# Swaps in a minibinder against NADH-quinone oxidoreductase subunit C

The target is NADH-quinone oxidoreductase subunit C from the Terrabacteria group.

Target sequence: MRIEELRERVCAMYPDLCPLFSIEFGDGTIAVPLERIHSALADLKDMGFDRLGMVTAVDRGEDFELVYRLQSRTLRAGMFVKTMVPRSDPKIPSVCDLWPAANWQEREVYDLFGVVFEGHPDLRRILLPDDWVGHPLRKDYQDERIIRRPDYI

Starting binder: RRLSDEELERLLRELGERLRERMGPEFDVEEFRENFRRSLEYMREHNEDNYEGYLELIEIYIEEFR

Predicted structure:
């Protein structure tokens, strides 16, 4: 599928979000309000995005930006879907009901950023030990075992 | 200034094997490595401090909990 055809389909589905459609890394990208994230991801799965390739987060200060990368072999397309989750109450619906691959990726984001995926069947740390205190990819995290390398390239 | 391709592949392989043990034998390690690499690229472009912290955590994890 060409990216302009993808944009037309997404914009037809969500006309009010069409101004938030962009291109990142050669793929279509759309920003979705938090209250619509689960239904938007479900609609895109129904459109043909049958693979969840990435769930990650970026600490933006007052919010965490959740980023989902979707893939479709049928459409021969990839897509990013993004939403903002407030740092003060970092909760978002799990999408394990849509893609089983979300399971470990949501645990990774929980482990490192402290975002709670509501409805996840077993939300617990996956990379860090169970007794680790805090979420080390938060910008306000302080632990002597973790040293940022500003000149590490 | 960043991990060599060899160091990154080693980290991704070791993480993939640990996740395979936790998630079961049907875990697609190759899909994990490809998508995890894309996640790192995304973080680097949008928050370089998170990218470098993430790499340090992975190295600590691999060294401390082999």
């Amino acid at each position: 599928m060409r990216i302009e055809e993808l944009r037309e389909r997404v914009c037809a589905m969500y006309p009010d979000l069409c101004p938030l459609f962009s291109i990142e890394f050669g793929d279509g990208t759309i920003a979705v309000p938090l209250e619509r994230i689960h239904s938007a991801l479900a609609d895109l799965k129904d459109m043909g995005f049958d693979r969840l390739g990435m769930v990650t987060a970026v600490d933006r200060g007052e919010d965490f930006e959740l980023v989902y990368r979707l893939q479709s072999r049928t459409l021969r397309a990839g897509m990013f879907v993004k939403t903002m989750v407030p740092r003060s109450d970092p909760k978002i619906p799990s999408v394990c009901d849509l893609w089983p691959a979300a399971n470990w990726q949501e645990r990774e984001v929980y482990d490192l950023f402290g975002v709670v995926f509501e409805g996840h069947p077993d939300l617990r740390r996956i990379l860090l030990p169970d007794d680790w205190v805090g979420h080390p990819l938060r910008k306000d995290y302080q632990d002597e075992r973790i040293i940022r390398r500003p000149d590490y390239i | 200034r960043r991990l060599s391709d060899e160091e990154l592949e080693r980290l991704l392989r070791e993480l993939g094997e640990r996740l395979r043990e936790r998630m079961g034998p049907e875990f697609d390690v190759e899909e994990f490595r490809e998508n995890f690499r894309r996640s790192l690229e995304y973080m680097r472009e949008h928050n370089e401090d998170n990218y470098e912290g993430y790499l340090e955590l992975i190295e600590i994890y691999i060294e401390e909990f082999r």

All structures here are computer models, and all effects on binding are predicted from them rather than measured.

## F65V

Does the F65V mutant bind more tightly or more loosely than the starting design?

Prediction: Neither; it binds about as well. The binder's loop residue F65 rests against target P129, whereas the smaller valine finds no lasting partner. That contact appears dispensable, and the starting design stays.

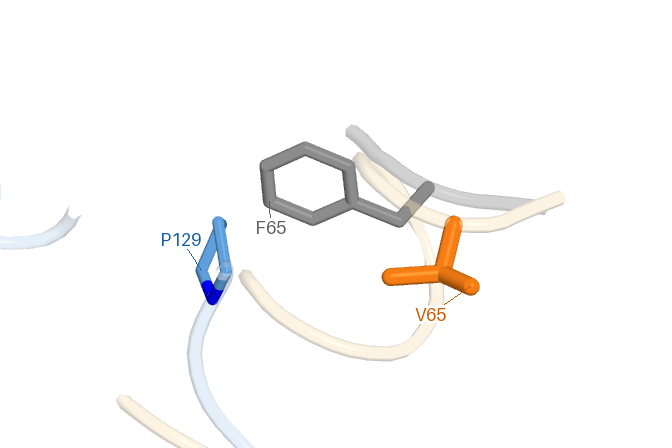
F65V beside target P129, with the old side chain gray, the new one orange and the target's residues blue. In every panel, a dashed line is a polar contact in that particular model; a bond that most other predictions lack is treated as absent in the text.

## F27L and N47A

What happens to binding if F27L and N47A are introduced together?

Prediction: Binding stays put. Both swaps lie in binder loops. Leucine keeps phenylalanine's contact with target W104. Alanine still touches target V58 but loses asparagine's hydrogen bond to the target's D59 backbone. The binder also shifts its position, which blurs the role of either swap. Neither is kept.

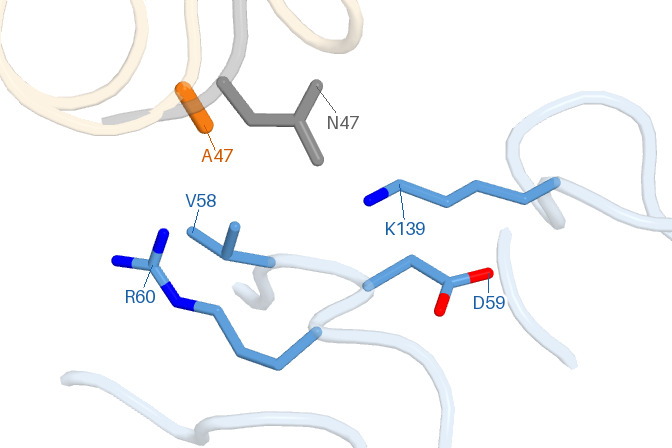
N47A with target V58, D59, R60 and K139.

## R38H and Y54N

How does a mutant with R38H and Y54N compare with the best design so far?

Prediction: It probably matches it. In binder helix 2, histidine removes a positive charge from beside target R69 and only grazes target M54. In helix 3, asparagine stays against target L137 but gives up tyrosine's packing with target E108 and L112 and its hydrogen bond to E108. A gain and a loss may be cancelling. The starting design remains.

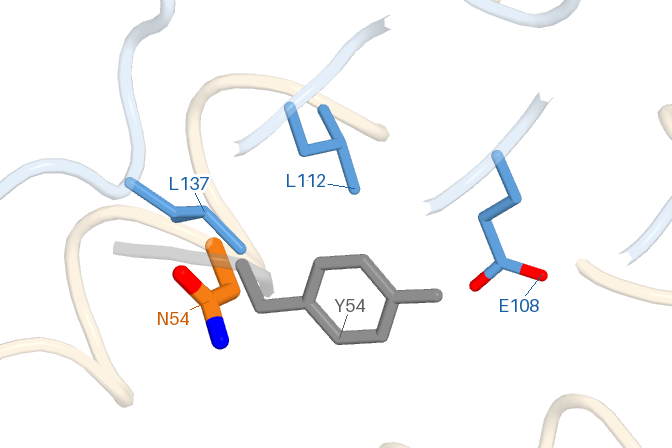
Y54N with target E108, L112 and L137.

## F36N

Could F36N cost the binder some of its grip?

Prediction: No, the grip tightens. In binder helix 2, phenylalanine only brushes target E108, while asparagine donates a hydrogen bond to it. A polar amide likely suits this carboxylate better than a nonpolar ring does. Binder Y42 and H46 also gain hydrogen bonds to target E65 and E24, respectively. F36N is carried forward.

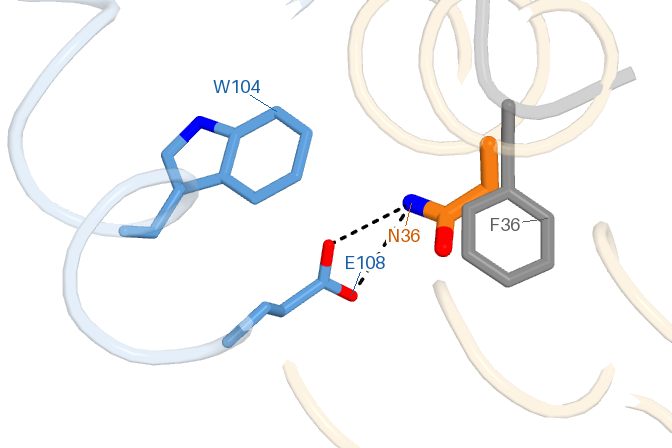
F36N with target W104 and E108.

## Y54K

If Y54K were the only difference from the best design so far, would binding remain the same?

Prediction: No, it would increase greatly. The helix 3 tyrosine hydrogen-bonds to target E108 and lies against target L112 and L137. Lysine forms a salt bridge with E108 instead, and binder S39 gains a hydrogen bond to target T56. Giving the glutamate an opposite charge plausibly drives the gain. Y54K joins F36N.

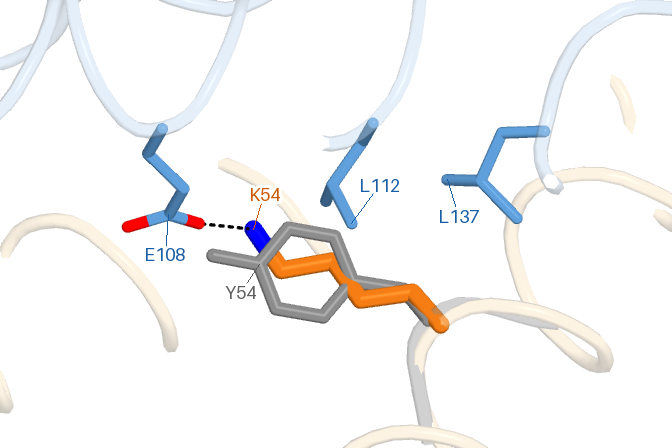
Y54K with target E108, L112 and L137.

## N35Q and N50F

Does the mutant with N35Q and N50F bind more tightly or more loosely?

Prediction: Far more loosely. In helix 2, glutamine keeps asparagine's hydrogen bond to target Q105 but loses its packing with target M54 and W104. In helix 3, binder N50 touches target F113 and hydrogen-bonds to the backbone of target D59 and L137. Phenylalanine leans on target D59 and K139 but cannot make those bonds. Either swap could be responsible, and both are dropped.

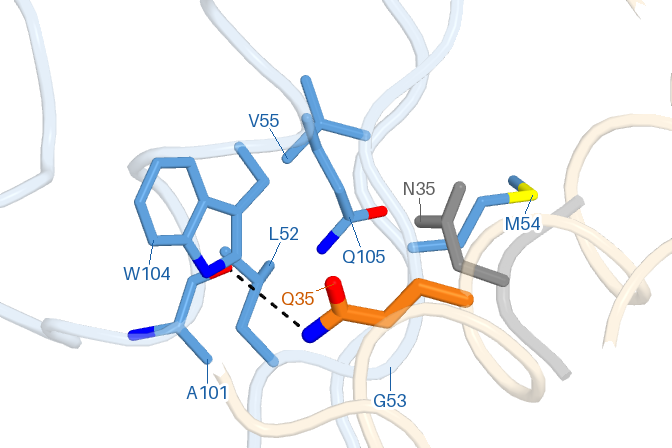
N35Q among target residues including M54, W104 and Q105.

## R38W and G53R

Suppose R38W and G53R go in together. What happens to binding?

Prediction: Binding increases. Binder R38 sits close to the like charge of target R69, whereas tryptophan spreads its neutral ring across target F25, M54, R69 and F80. In helix 3, binder G53 hardly reaches target L137; arginine packs against it and hydrogen-bonds to the backbone of target P136 and R138. Binder E34 also gains a salt bridge with target R51. Both swaps may contribute, and both are carried forward.

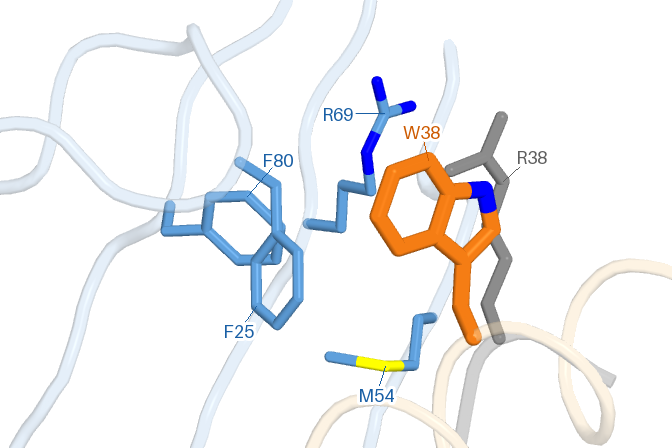
R38W with target F25, M54, R69 and F80.

## N47D and L57V

How do N47D and L57V together fare against the best design so far?

Prediction: The mutant probably underperforms it. In the binder loop, aspartate trades asparagine's contact with target V58 and its bond to the target's D59 backbone for a salt bridge with target K139. In helix 3, valine keeps leucine's contacts with target L112, L128 and P136 and adds L127. Binder S39 and Y42 lose their hydrogen bonds to target T56 and E65, so the losses may outweigh the new charge pair. Neither swap can be blamed alone, and neither is kept.

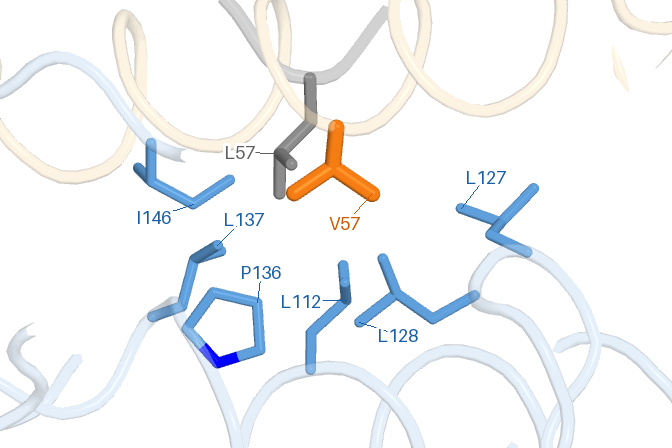
L57V among target residues including L112, L127, L128 and P136.

## Y42I and N50M

Could Y42I and N50M weaken the binder's grip?

Prediction: Yes, the grip loosens. In helix 2, isoleucine still meets target F25 and V67 and adds M54, but lacks tyrosine's contact with target V58 and hydrogen bond to target E65. Methionine lies against target V58, D59 and F113 without asparagine's bonds to the target backbone. Both swaps exchange hydrogen bonds for nonpolar contact, which may explain their joint cost. They are set aside.

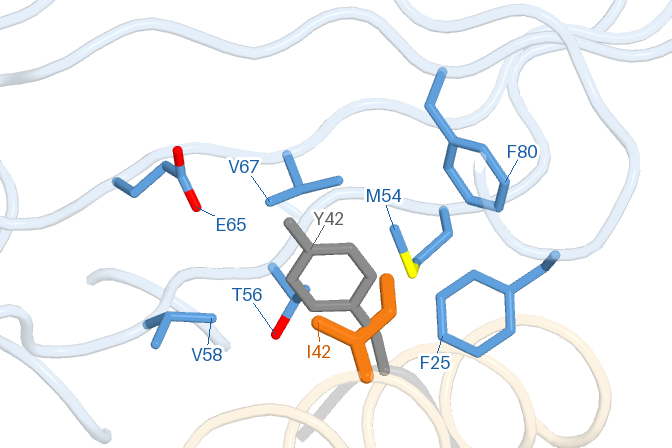
Y42I among target residues including F25, V58, E65 and V67.

## I60L

If I60L were the only change, would binding remain the same?

Prediction: Yes, about the same. This helix 3 isoleucine has no consistent contact with the target, and leucine only skims target I146 and R149. The position seems too peripheral for so mild a swap to matter, and I60 stays.

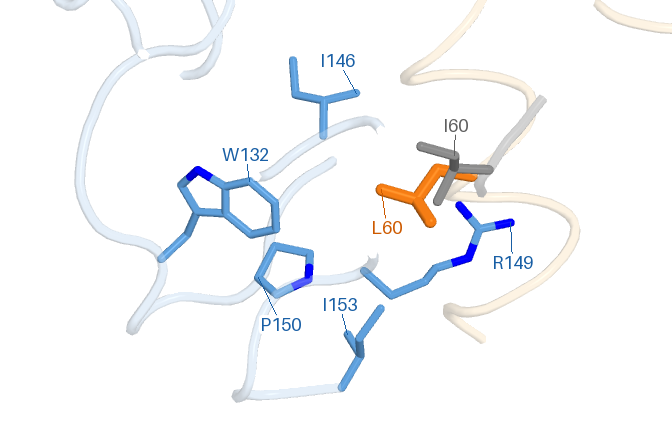
I60L near target residues including I146 and R149.

## S39V

Does the S39V mutant bind more tightly or more loosely than the best design so far?

Prediction: More loosely. Serine in helix 2 nestles against target M54 and T56 and hydrogen-bonds to T56. Valine touches both but has no hydroxyl, and binder E31 and Y42 lose hydrogen bonds to target W104 and E65. The site likely needs a small polar side chain, and serine is retained.

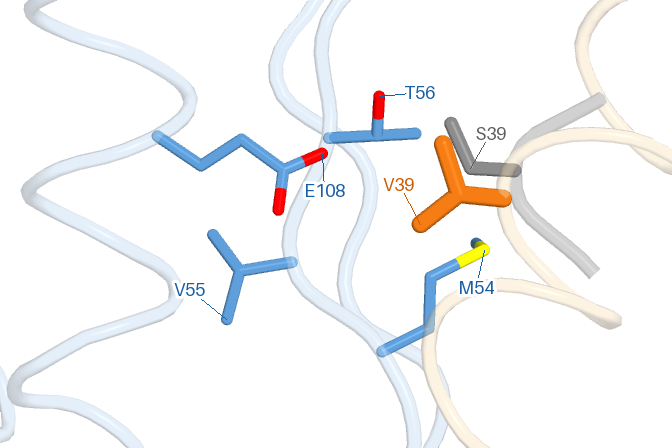
S39V with target M54, V55, T56 and E108.

## R22K

What happens to binding with R22K?

Prediction: Binding stays put. Arginine in helix 1 hydrogen-bonds to the backbone of target I126, a residue that lysine scarcely reaches. That bond apparently adds little, and the swap is not adopted.

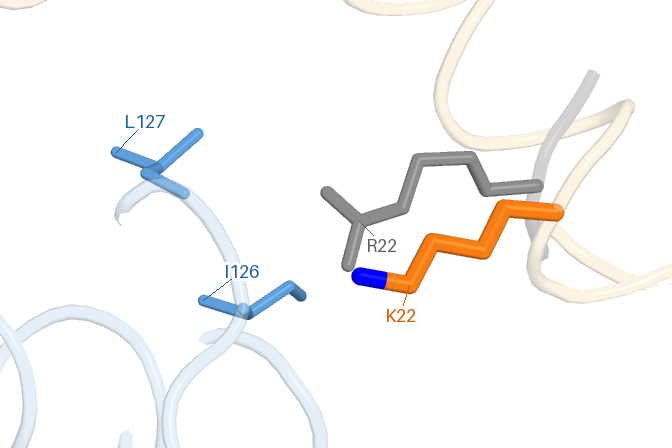
R22K with target I126 and L127.

## N36H

How does the N36H mutant compare with the best design so far?

Prediction: It probably matches it. Histidine preserves the hydrogen bond from helix 2 to target E108 and adds contact with target W104, though binder S39 loses its bond to target T56. Either hydrogen-bond donor seems to serve E108. Asparagine stays.

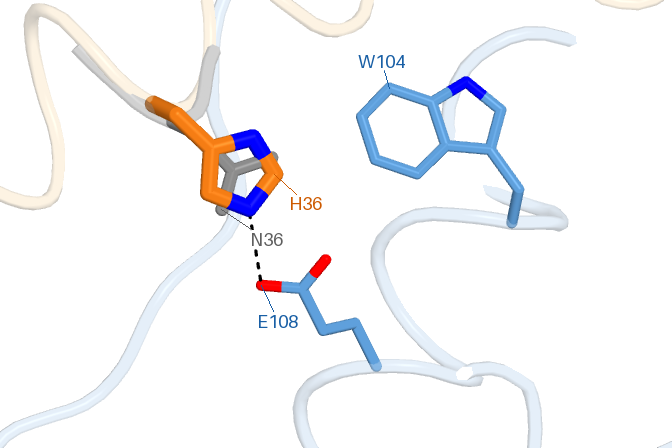
N36H with target W104 and E108.

## E45Y

Could E45Y cost the binder some of its hold on the target?

Prediction: Yes, the hold loosens. Glutamate and tyrosine both rest on target F25 from helix 2, so the local contacts do not explain the drop. Binder S39 loses its bond to target T56, but that also happens with N36H at no predicted cost. E45 is kept.

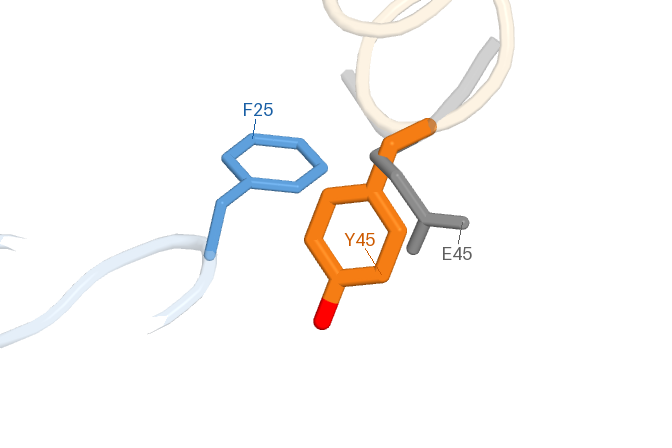
E45Y beside target F25.

## W38E

If W38E were the only difference, would binding remain the same?

Prediction: No, it would decrease sharply. Glutamate forms a salt bridge with target R69 and still touches target M54, but gives up tryptophan's contacts with target F25 and F80. Nearby in helix 2, binder E31 and N35 lose hydrogen bonds to target W104 and Q105. Covering this largely nonpolar patch appears to matter more than pairing with its charge. Tryptophan remains.

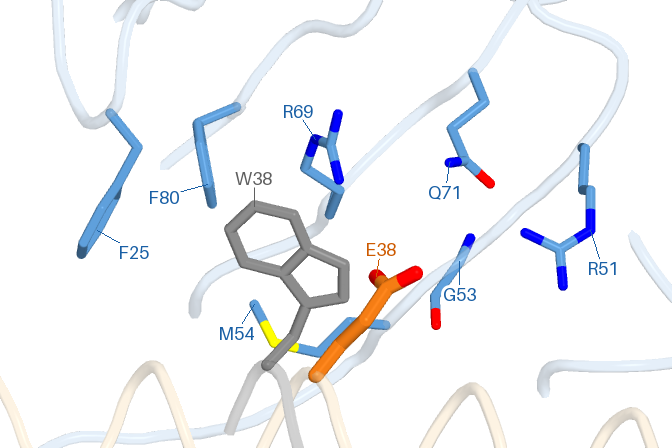
W38E among target residues including F25, M54, R69 and F80.

## E41D

Does the E41D mutant bind more tightly or more loosely?

Prediction: Neither; it binds about as well. Glutamate in helix 2 lies against target F25, which the shorter aspartate only grazes. This contact seems minor, and the design is left unchanged.

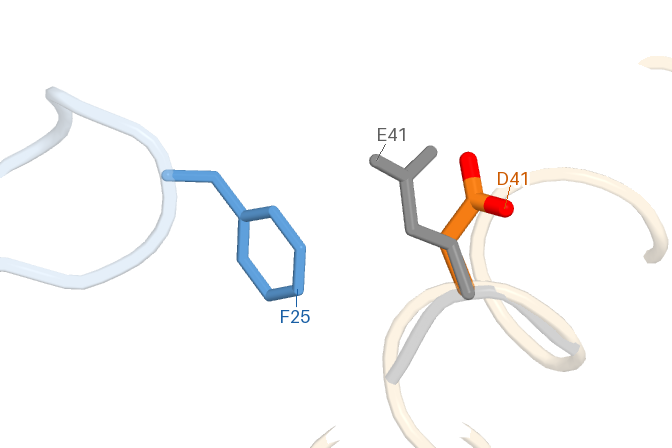
E41D beside target F25.

## N50R

What happens to binding when N50R is introduced?

Prediction: Binding decreases. Arginine touches target L137 and bonds to the backbone of target R138, but forfeits asparagine's bonds to the backbone of target D59 and L137 and its contact with target F113. The short amide likely bridges these parts of the target in a way that arginine, phenylalanine and methionine do not. Binder N50 stays.

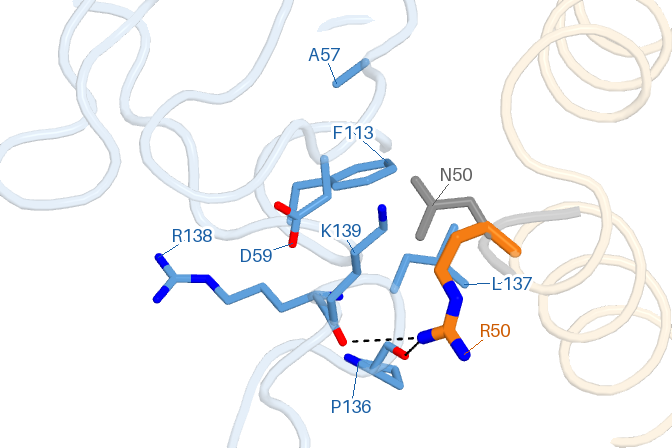
N50R among target residues including D59, F113, L137 and R138.

## S39L

How does S39L fare against the best design so far?

Prediction: It probably underperforms by a wide margin. Leucine touches target M54 and T56 as serine does, but cannot hydrogen-bond to T56. Binder L19, E31 and N35 also lose interactions with target L127, W104 and M54, respectively. A larger predicted penalty than valine's suggests that bulk here disturbs how the binder sits. The swap is dropped.

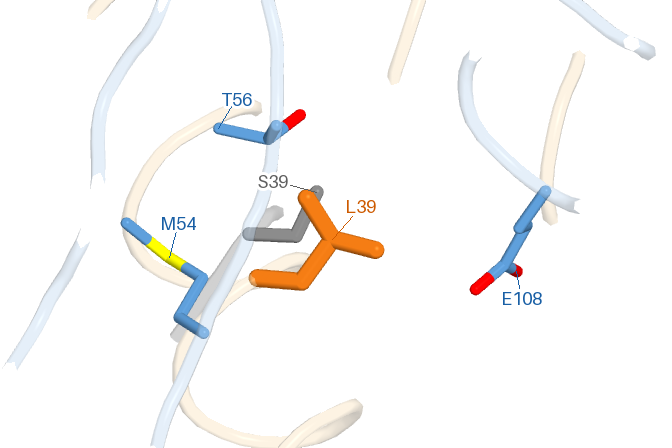
S39L with target M54, T56 and E108.

## Which design comes out best?

The best design carries F36N, R38W, G53R and Y54K. It is predicted to bind far better than the start, and its interface is modelled with confidence.

Final sequence: RRLSDEELERLLRELGERLRERMGPEFDVEEFRENNRWSLEYMREHNEDNYERKLELIEIYIEEFR

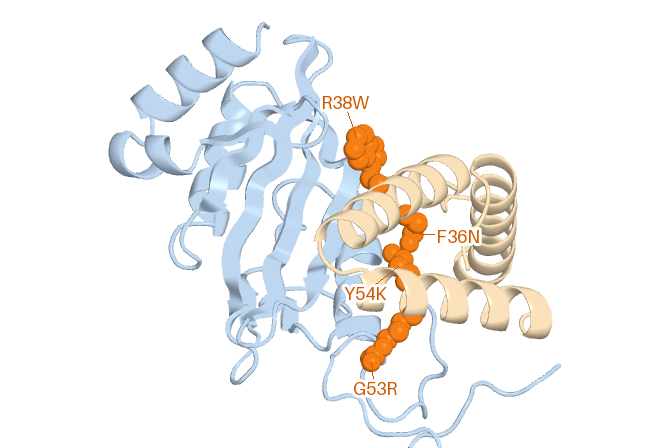
The final complex, with the target pale blue, the binder pale orange and the side chains that differ from the start as orange spheres.

## What does this target want from a binder?

The predictions favor an interface carried by binder helices 2 and 3. They favor a broad aromatic side chain at binder position 38, covering target F25, M54, R69 and F80. Around target E108, they favor a hydrogen-bond donor at binder position 36, either asparagine or histidine, and a positive lysine at 54.

They also favor compact polar residues: serine at binder position 39 for target T56, and asparagine at 50 for the backbone of target D59 and L137. Binder N35, Y42 and R53 add hydrogen bonds and packing, though the evidence for each comes only from paired swaps. Binder positions 22, 41, 60 and 65 tolerate the swaps tried.

The predictions argue against larger nonpolar residues at binder position 39, bulky replacements at 50, tyrosine at 45 and glutamate at 38. A new salt bridge is no guarantee of a predicted gain when it comes at the expense of packing and neighboring hydrogen bonds.